# Mutating a minibinder against an archaeal UPF0033 protein

The target was a UPF0033 domain-containing protein from Archaea.

Target sequence: MSDTYKLECFGLVCPMPVAKTKKELQKMNSGDILIVKGDFGEAAENIKRYVEKHGGEIVKHKVEGDNYYLKIKKL

Starting binder sequence: SPEYRRQARVLAGAQEEIEVAEDSDDPRDLRAFIRSAERRKRRARRVIKNMPEMRPYEQQLRDYIDFLSEEKAEIKVKLAQ

Predicted complex (target, then binder):
Amino acid sequence: MSDTYKLECFGLVCPMPVAKTKKELQKMNSGDILIVKGDFGEAAENIKRYVEKHGGEIVKHKVEGDNYYLKIKKL
Amino acid sequence: SPEYRRQARVLAGAQEEIEVAEDSDDPRDLRAFIRSAERRKRRARRVIKNMPEMRPYEQQLRDYIDFLSEEKAEIKVKLAQ
Repeated sequence: MSDTYKLECFGLVCPMPVAKTKKELQKMNSGDILIVKGDFGEAAENIKRYVEKHGGEIVKHKVEGDNYYLKIKKL
Repeated sequence: SPEYRRQARVLAGAQEEIEVAEDSDDPRDLRAFIRSAERRKRRARRVIKNMPEMRPYEQQLRDYIDFLSEEKAEIKVKLAQ
């Protein structure tokens, strides 16, 4: 059974969304899902780059203005 | 707030420097990050002190300063090894 974790980064500036994503991924097991949402749009690309480099896969990536949603699978 | 976003964009460059330091065993890269982190912390402190329009975001800026202090400490440990 996989678990789903949620991380909200509203009001956070770079690099804090990546820093928090890193901490959440460290708690997770292979196959778990992390959903990250925020409102500083530049962070989404930074999170994606970090995740893909550190054993994760971006399953879904939605951007609407400065708001972003990322669904991340830990590999 | 446009001013918050402007300051956030100035601060956002630290992510790339963190990535370089994470990927490198070269002492020159590690020392460069340590120097840059101190400069960014000083800048953030000046924003808190001197820009009243940023006061609603003071806690976020202080959290950023604390994060840079933690990253700097990690890189100092790596450099000493």

Nothing was measured in a lab: every structure and every effect described here was a computer prediction.

## D66E

The predicted affinity with D66E roughly equalled that of the starting design. Binder position 66, in helix 4, made no lasting contact with the target as either aspartate or glutamate, so a longer side chain of the same charge presumably had little to change. The starting design was kept.

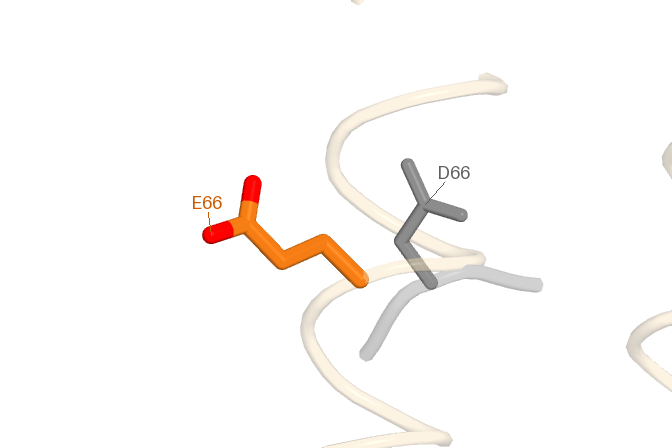
D66E, with the old side chain gray and the new one orange; target residues, blue in close-ups, are too distant to appear here. In every panel, a dashed line is a polar contact in that particular model; the description keeps to bonds found in a majority of the models.

## A8F

A8F was assessed for its effect on binding, and the prediction was neutral. In binder helix 1, Ala8 lay against target Val13 and Phe40, whereas the much larger phenylalanine kept only Val13. Elsewhere, binder Glu70 and Glu71 gained salt bridges to target Lys23 and Lys22. Extra hydrophobic bulk brought no net benefit, and Ala8 stayed.

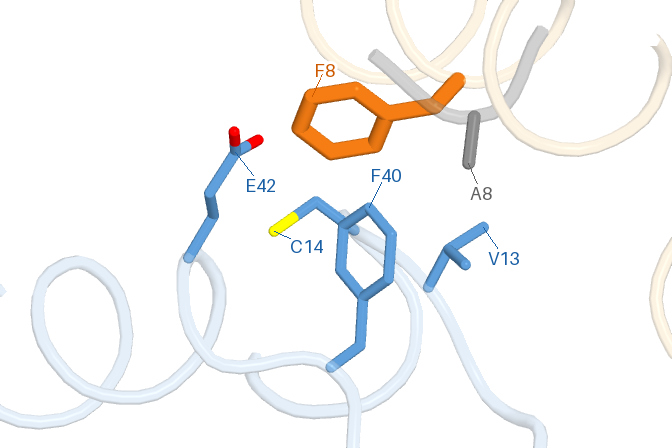
A8F beside target Val13, Cys14, Phe40 and Glu42.

## Q60K

The computed change in binding for Q60K was negligible. Gln60, in binder helix 4, rested against target Gly11; lysine preserved that contact and added Leu12. One long, polar side chain could apparently stand in for another here. The mutation was not carried forward.

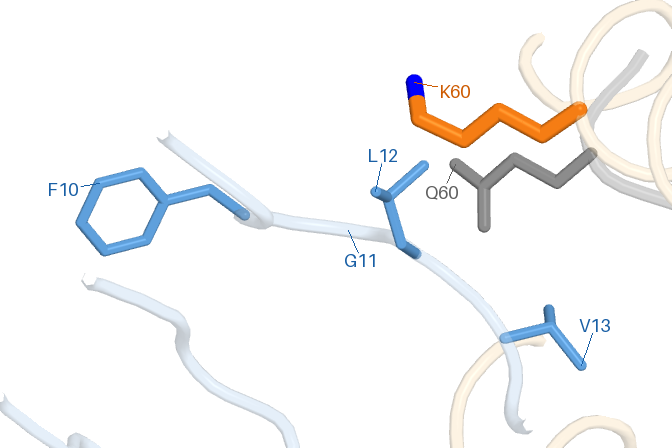
Q60K with target Phe10, Gly11, Leu12 and Val13.

## Q15T/Y64W

What Q15T/Y64W did to predicted binding was weaken it. Gln15, in binder helix 2, had touched target Pro15, Val18 and Asn46, while Tyr64 in helix 4 met the same proline. This candidate could not be placed reliably on the target, leaving its contacts unknown. Threonine may have been too short or tryptophan too bulky, but the pair did not separate those explanations. Both were dropped.

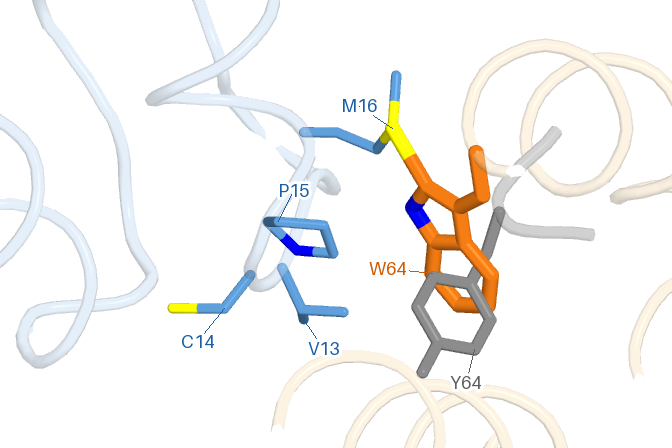
Y64W near target Val13, Cys14, Pro15 and Met16.

## R5Y

The R5Y variant was predicted to be a stronger binder than the starting design. Arg5, in binder helix 1, had made a hydrogen bond to the backbone of target Asp39 and a salt bridge with target Asp66. Tyrosine held no steady contact, so the local picture did not explain the gain.

The benefit may have arisen elsewhere. Binder Gln60 gained a hydrogen bond to the backbone of target Val13, and binder Glu71 and Glu74 paired with target Lys22, although binder Ile18 and Phe67 lost contact with target Pro15 and Met16, respectively. This became the best design so far.

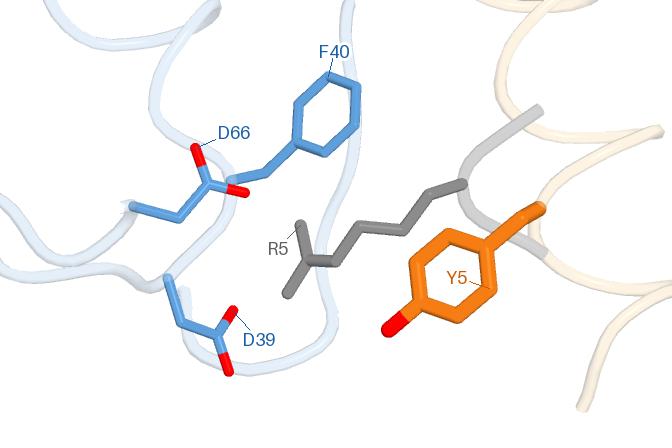
R5Y with target Asp39, Phe40 and Asp66.

## Q15T/D63N

Predicted affinity was severely compromised by Q15T/D63N. Binder Gln15 had lain against target Pro15, Val18 and Asn46, and Asp63 in binder helix 4 had formed a salt bridge with target Lys20. No trustworthy binding arrangement emerged afterward. Asparagine lacks the charge for that bridge, which may have compounded the shortening at position 15. Neither mutation was kept.

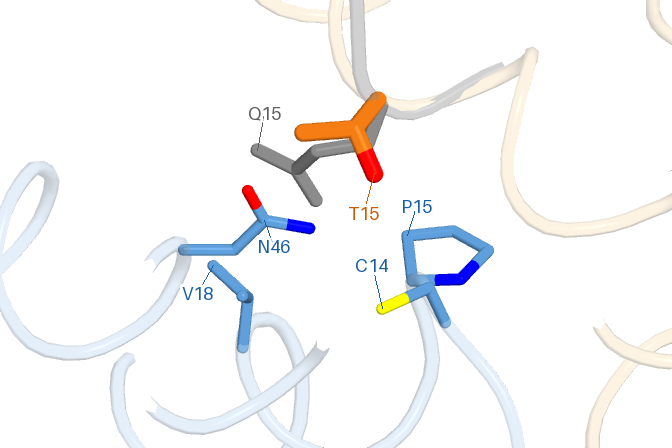
Q15T beside target Cys14, Pro15, Val18 and Asn46.

## A12W/F67S

The modelled affinity with A12W/F67S fell far below that of the best design so far. Ala12, in a binder loop, had only grazed target Cys14, while Phe67 in helix 4 had covered target Pro15 and Ala19. The new complex was too uncertain to read. Crowding by tryptophan and loss of the phenylalanine's nonpolar surface were both plausible causes, and the pair was discarded.

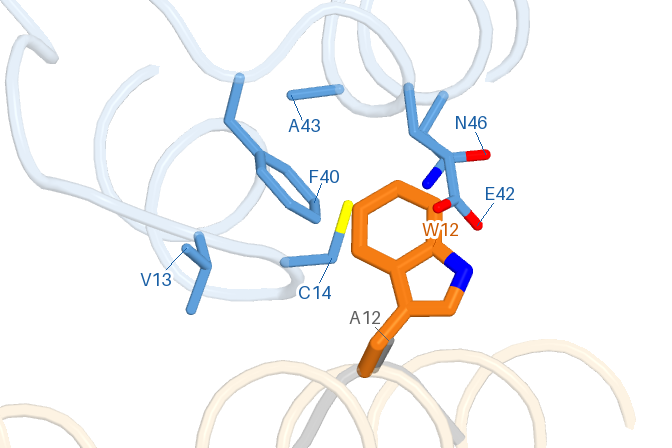
A12W with target Val13, Cys14, Phe40, Glu42, Ala43 and Asn46.

## Q15E

When Q15E was evaluated for binding, the prediction was unfavorable. Binder Gln15 had contacted target Pro15, Val18 and Asn46; with glutamate, the binder had no dependable placement. The two side chains are nearly the same size, so this single mutation pointed to charge: a carboxylate is costly to strip of water against a largely nonpolar patch. The mutation was rejected.

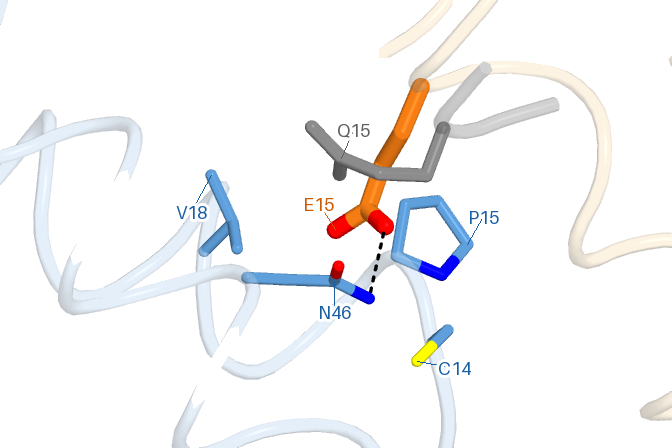
Q15E near target Cys14, Pro15, Val18 and Asn46.

## Y4R/Q15M

The computed change in binding for Y4R/Q15M was an increase. In binder helix 1, Tyr4 had touched target Val13 and hydrogen-bonded to the Gly11 backbone. Arginine gave up that bond but kept Val13, reached Phe40, and engaged target Asp39 through both a salt bridge and a backbone hydrogen bond.

Binder Met15 retained target Pro15 and Val18 and exchanged Asn46 for Ala19 and Tyr50, reasonable company for a flexible, nonpolar side chain. Binder Leu11 also settled against target Cys14 and Pro15, while binder Glu19 switched from target Arg49 to Lys53, and binder Phe67 and Glu74 lost target Pro15 and Lys22, respectively. Either mutation could have supplied the gain, and both were carried forward.

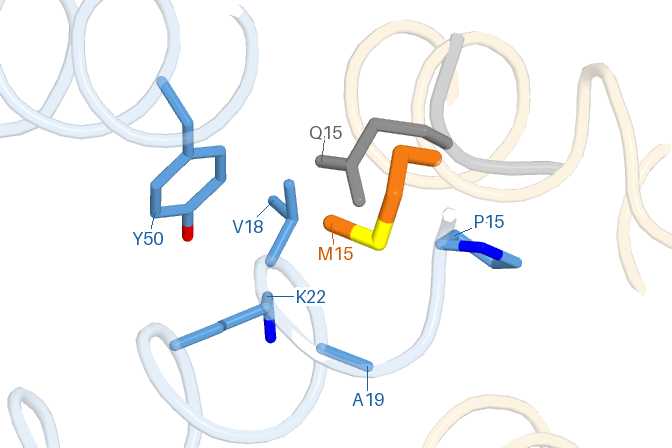
Q15M among target Pro15, Val18, Ala19, Lys22 and Tyr50.

## D23N/F67G

The predicted effect of D23N/F67G was to weaken binding greatly. Asp23, in binder helix 2, had formed a salt bridge with target Lys53, and binder Phe67 had leaned on target Ala19 and Lys23. The candidate's position on the target was unresolved. It had lost a charge and an aromatic ring together, and glycine can also destabilize a helix, so several causes were possible. It was set aside.

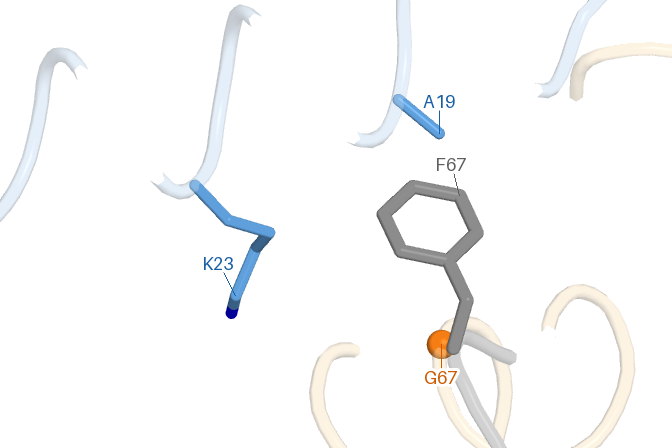
F67G beside target Ala19 and Lys23.

## E3L/E22T

The E3L/E22T variant was modelled as a far stronger binder than the best design so far. Position 3, in binder helix 1, had no persistent target contact before or after. In helix 2, Glu22 had formed a salt bridge with target Lys22, whereas threonine merely brushed target His54.

These contacts did not account for so large a gain. Small rearrangements may have contributed: binder Gln7 gained a hydrogen bond to the target Gly11 backbone, and binder Ala14 and Met15 reached target Pro15 and Asn46, respectively, while a few other packing contacts lapsed. Both mutations were kept, with their separate contributions unknown.

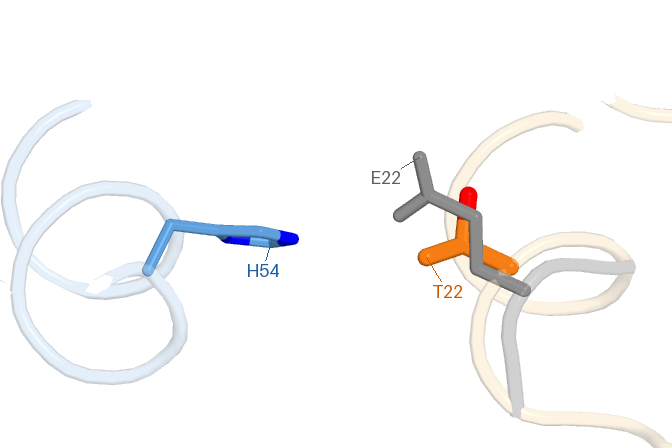
E22T next to target His54.

## L11M

Predicted affinity was essentially unaltered by L11M. Leu11, in binder helix 1, sat against target Cys14 and Pro15, and methionine kept both while adding Met16. Binder Arg4 regained target Val13, but binder Gln7 lost its hydrogen bond to target Gly11. The two similarly sized nonpolar side chains seemed interchangeable, and Leu11 remained.

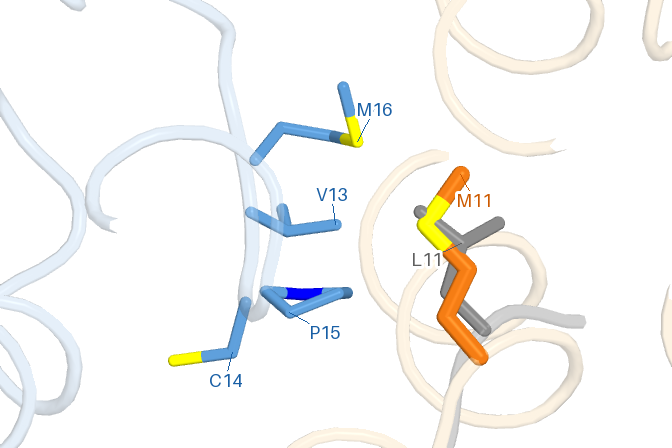
L11M with target Val13, Cys14, Pro15 and Met16.

## A14M/E19W

The affinity expected from A14M/E19W trailed that of the best design so far by a wide margin. In binder helix 2, Ala14 had fitted against target Pro15, but methionine found no steady partner. Binder Glu19 had paired with target Arg49, whereas tryptophan lay on Pro15 and Val18.

The binder shifted on the target: its Arg4 lost target Phe40 and the backbone bond to Asp39, and its Gln7 lost the bond to target Gly11. Added bulk near the proline probably displaced it, though either mutation could have been responsible. Neither was adopted.

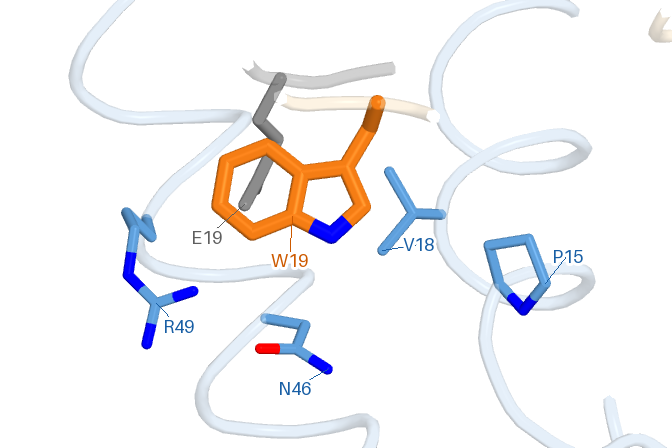
E19W near target Pro15, Val18, Asn46 and Arg49.

## L11A/E70F

L11A/E70F was evaluated for its effect on binding, and the prediction was strongly unfavorable. Binder Leu11 had covered target Cys14 and Pro15, and Glu70 in helix 4 had made a salt bridge with target Lys23. No reliable complex was obtained. Alanine may have left a gap in the interface, and phenylalanine could not offer the lysine a negative charge. The pair was dropped.

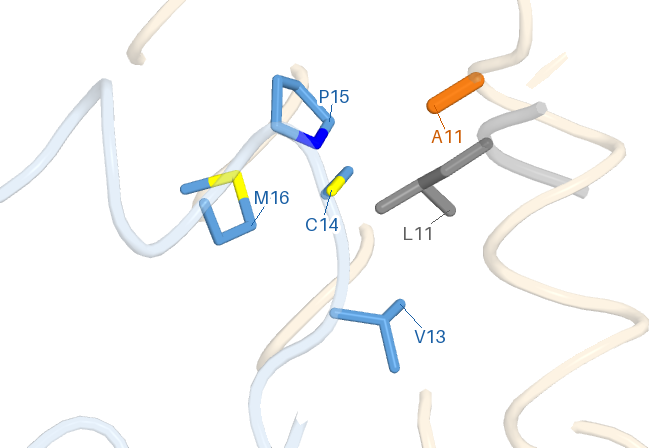
L11A beside target Val13, Cys14, Pro15 and Met16.

## Q7L

For Q7L, the computed change was an increase in binding. Gln7, in binder helix 1, had touched target Val13 and hydrogen-bonded to the Gly11 backbone; leucine kept only the Val13 contact. A nonpolar side chain probably suited the valine better, and a hydrogen bond can be worth little when water offers an equivalent one. Q7L joined the best design so far.

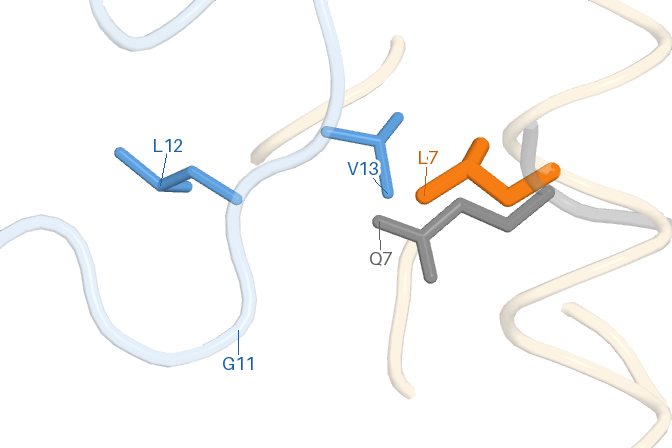
Q7L with target Gly11, Leu12 and Val13.

## Q60V/E74Y

What Q60V/E74Y did to modelled binding was weaken it sharply. Binder Gln60 had hydrogen-bonded to the backbone of target Gly11 and Val13 while touching Leu12 and Met16. Valine, whose short side chain cannot form hydrogen bonds, retained only Leu12. Farther along binder helix 4, Glu74 had paired with target Lys22, and tyrosine made no lasting contact.

New contacts elsewhere, including a salt bridge from binder Glu70 to target Lys22, apparently could not offset these polar losses. Both mutations were rejected.

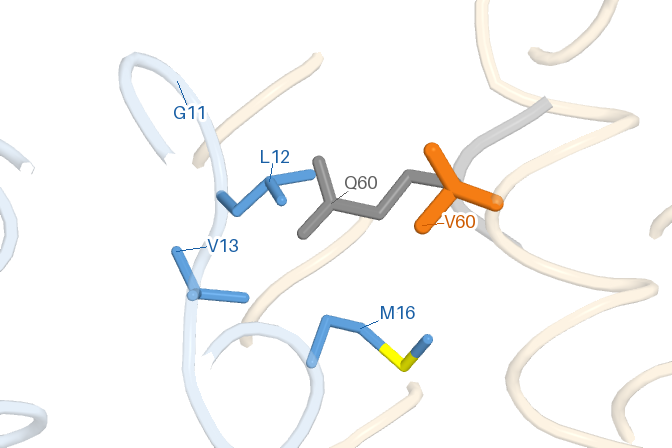
Q60V near target Gly11, Leu12, Val13 and Met16.

## A14G/F67L

The A14G/F67L variant was predicted to be a much weaker binder than the best design so far. Binder Ala14 and Phe67 had both pressed against target Pro15. Glycine scarcely reached it, and leucine held only target Ala19. Binder Thr22 and Asp23 gained hydrogen bonds to target Lys22 and His54, but binder Asp63 and Ala8 lost target Lys20 and Phe40. Looser packing around the proline was a likely cause, perhaps alongside glycine's flexibility. The pair was not kept.

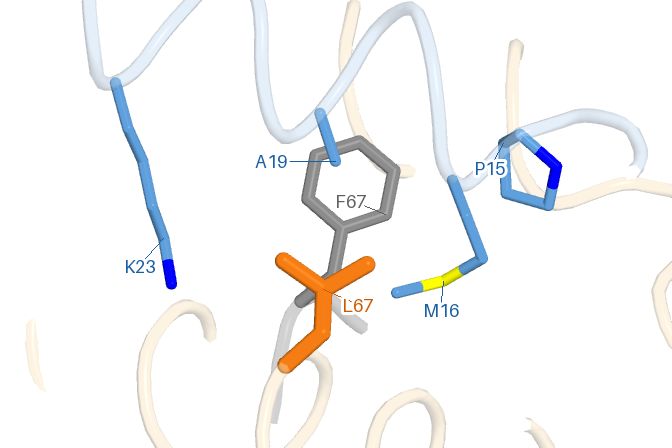
F67L with target Pro15, Met16, Ala19 and Lys23.

## L11Q/M15Q

Expected affinity was about unchanged with L11Q/M15Q. Binder Leu11 had rested on target Cys14 and Pro15; glutamine still touched the proline and hydrogen-bonded to the Cys14 backbone. At binder position 15, glutamine kept methionine's contacts with target Val18 and Asn46 but lost Pro15. Long, uncharged polar side chains thus seemed acceptable, at least together, with the new bond perhaps balancing lost packing. The best design so far was retained.

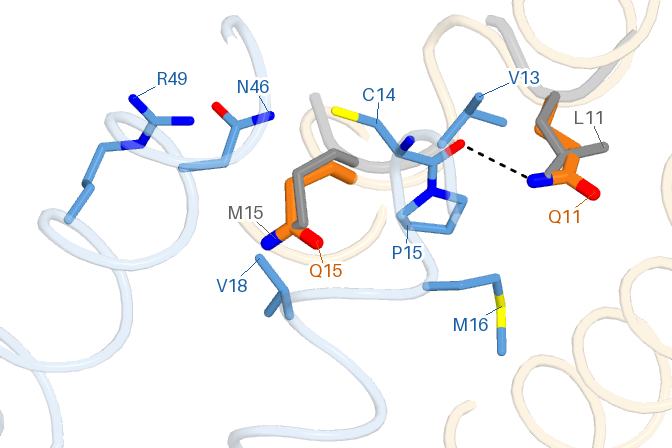
L11Q/M15Q among target Val13, Cys14, Pro15, Met16, Val18, Asn46 and Arg49.

## The resulting design

The overall best design carried E3L/Y4R/R5Y/Q7L/Q15M/E22T. It was predicted to bind far better than the starting design, with a confidently modelled interface.

Final binder sequence: SPLRYRLARVLAGAMEEIEVATDSDDPRDLRAFIRSAERRKRRARRVIKNMPEMRPYEQQLRDYIDFLSEEKAEIKVKLAQ

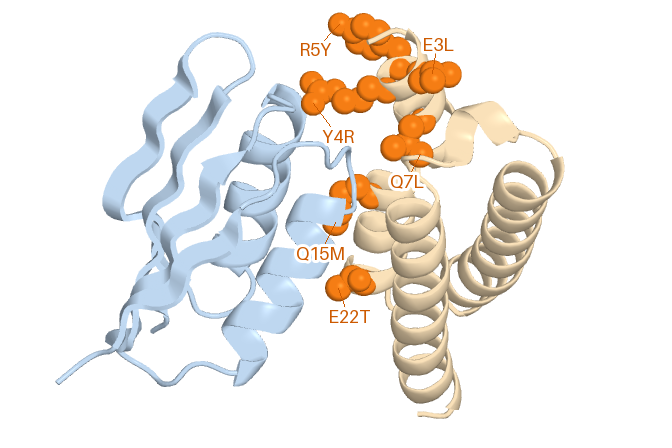
The whole final complex, with the target pale blue, the binder pale orange and the side chains that differ from the start as orange spheres.

## What this target wants from a binder

The predictions favored close packing around target Pro15, supplied by binder Leu11, Ala14, Met15, Tyr64 and Phe67. Positions 11 and 15 suited fairly long, uncharged side chains: leucine, methionine or glutamine at 11, and methionine or glutamine at 15. Glutamate at 15 was unfavorable on its own. Threonine at 15, alanine at 11 and every replacement of Ala14, Tyr64 or Phe67 also fared poorly, though always in paired mutations.

Beside that core, the predictions favored leucine at binder position 7 against target Val13, with alanine sufficient at 8 and arginine at 4 reaching target Asp39. Binder position 60 appeared to want a long, polar side chain facing the backbone of target Gly11 and Val13; lysine was tolerated in the starting design, while valine belonged to a losing pair.

Around the edge, binder Glu19, Asp23, Asp63 and Glu70 met target Arg49, Lys53, Lys20 and Lys23, respectively, and binder Glu71 and Glu74 shared target Lys22. The predictions favored keeping these acids, since candidates that removed one at 19, 23, 63, 70 or 74 did far worse, although each carried a second mutation. Not every salt bridge needed preserving, however: those of binder Arg5 and Glu22 disappeared in candidates whose predicted binding improved.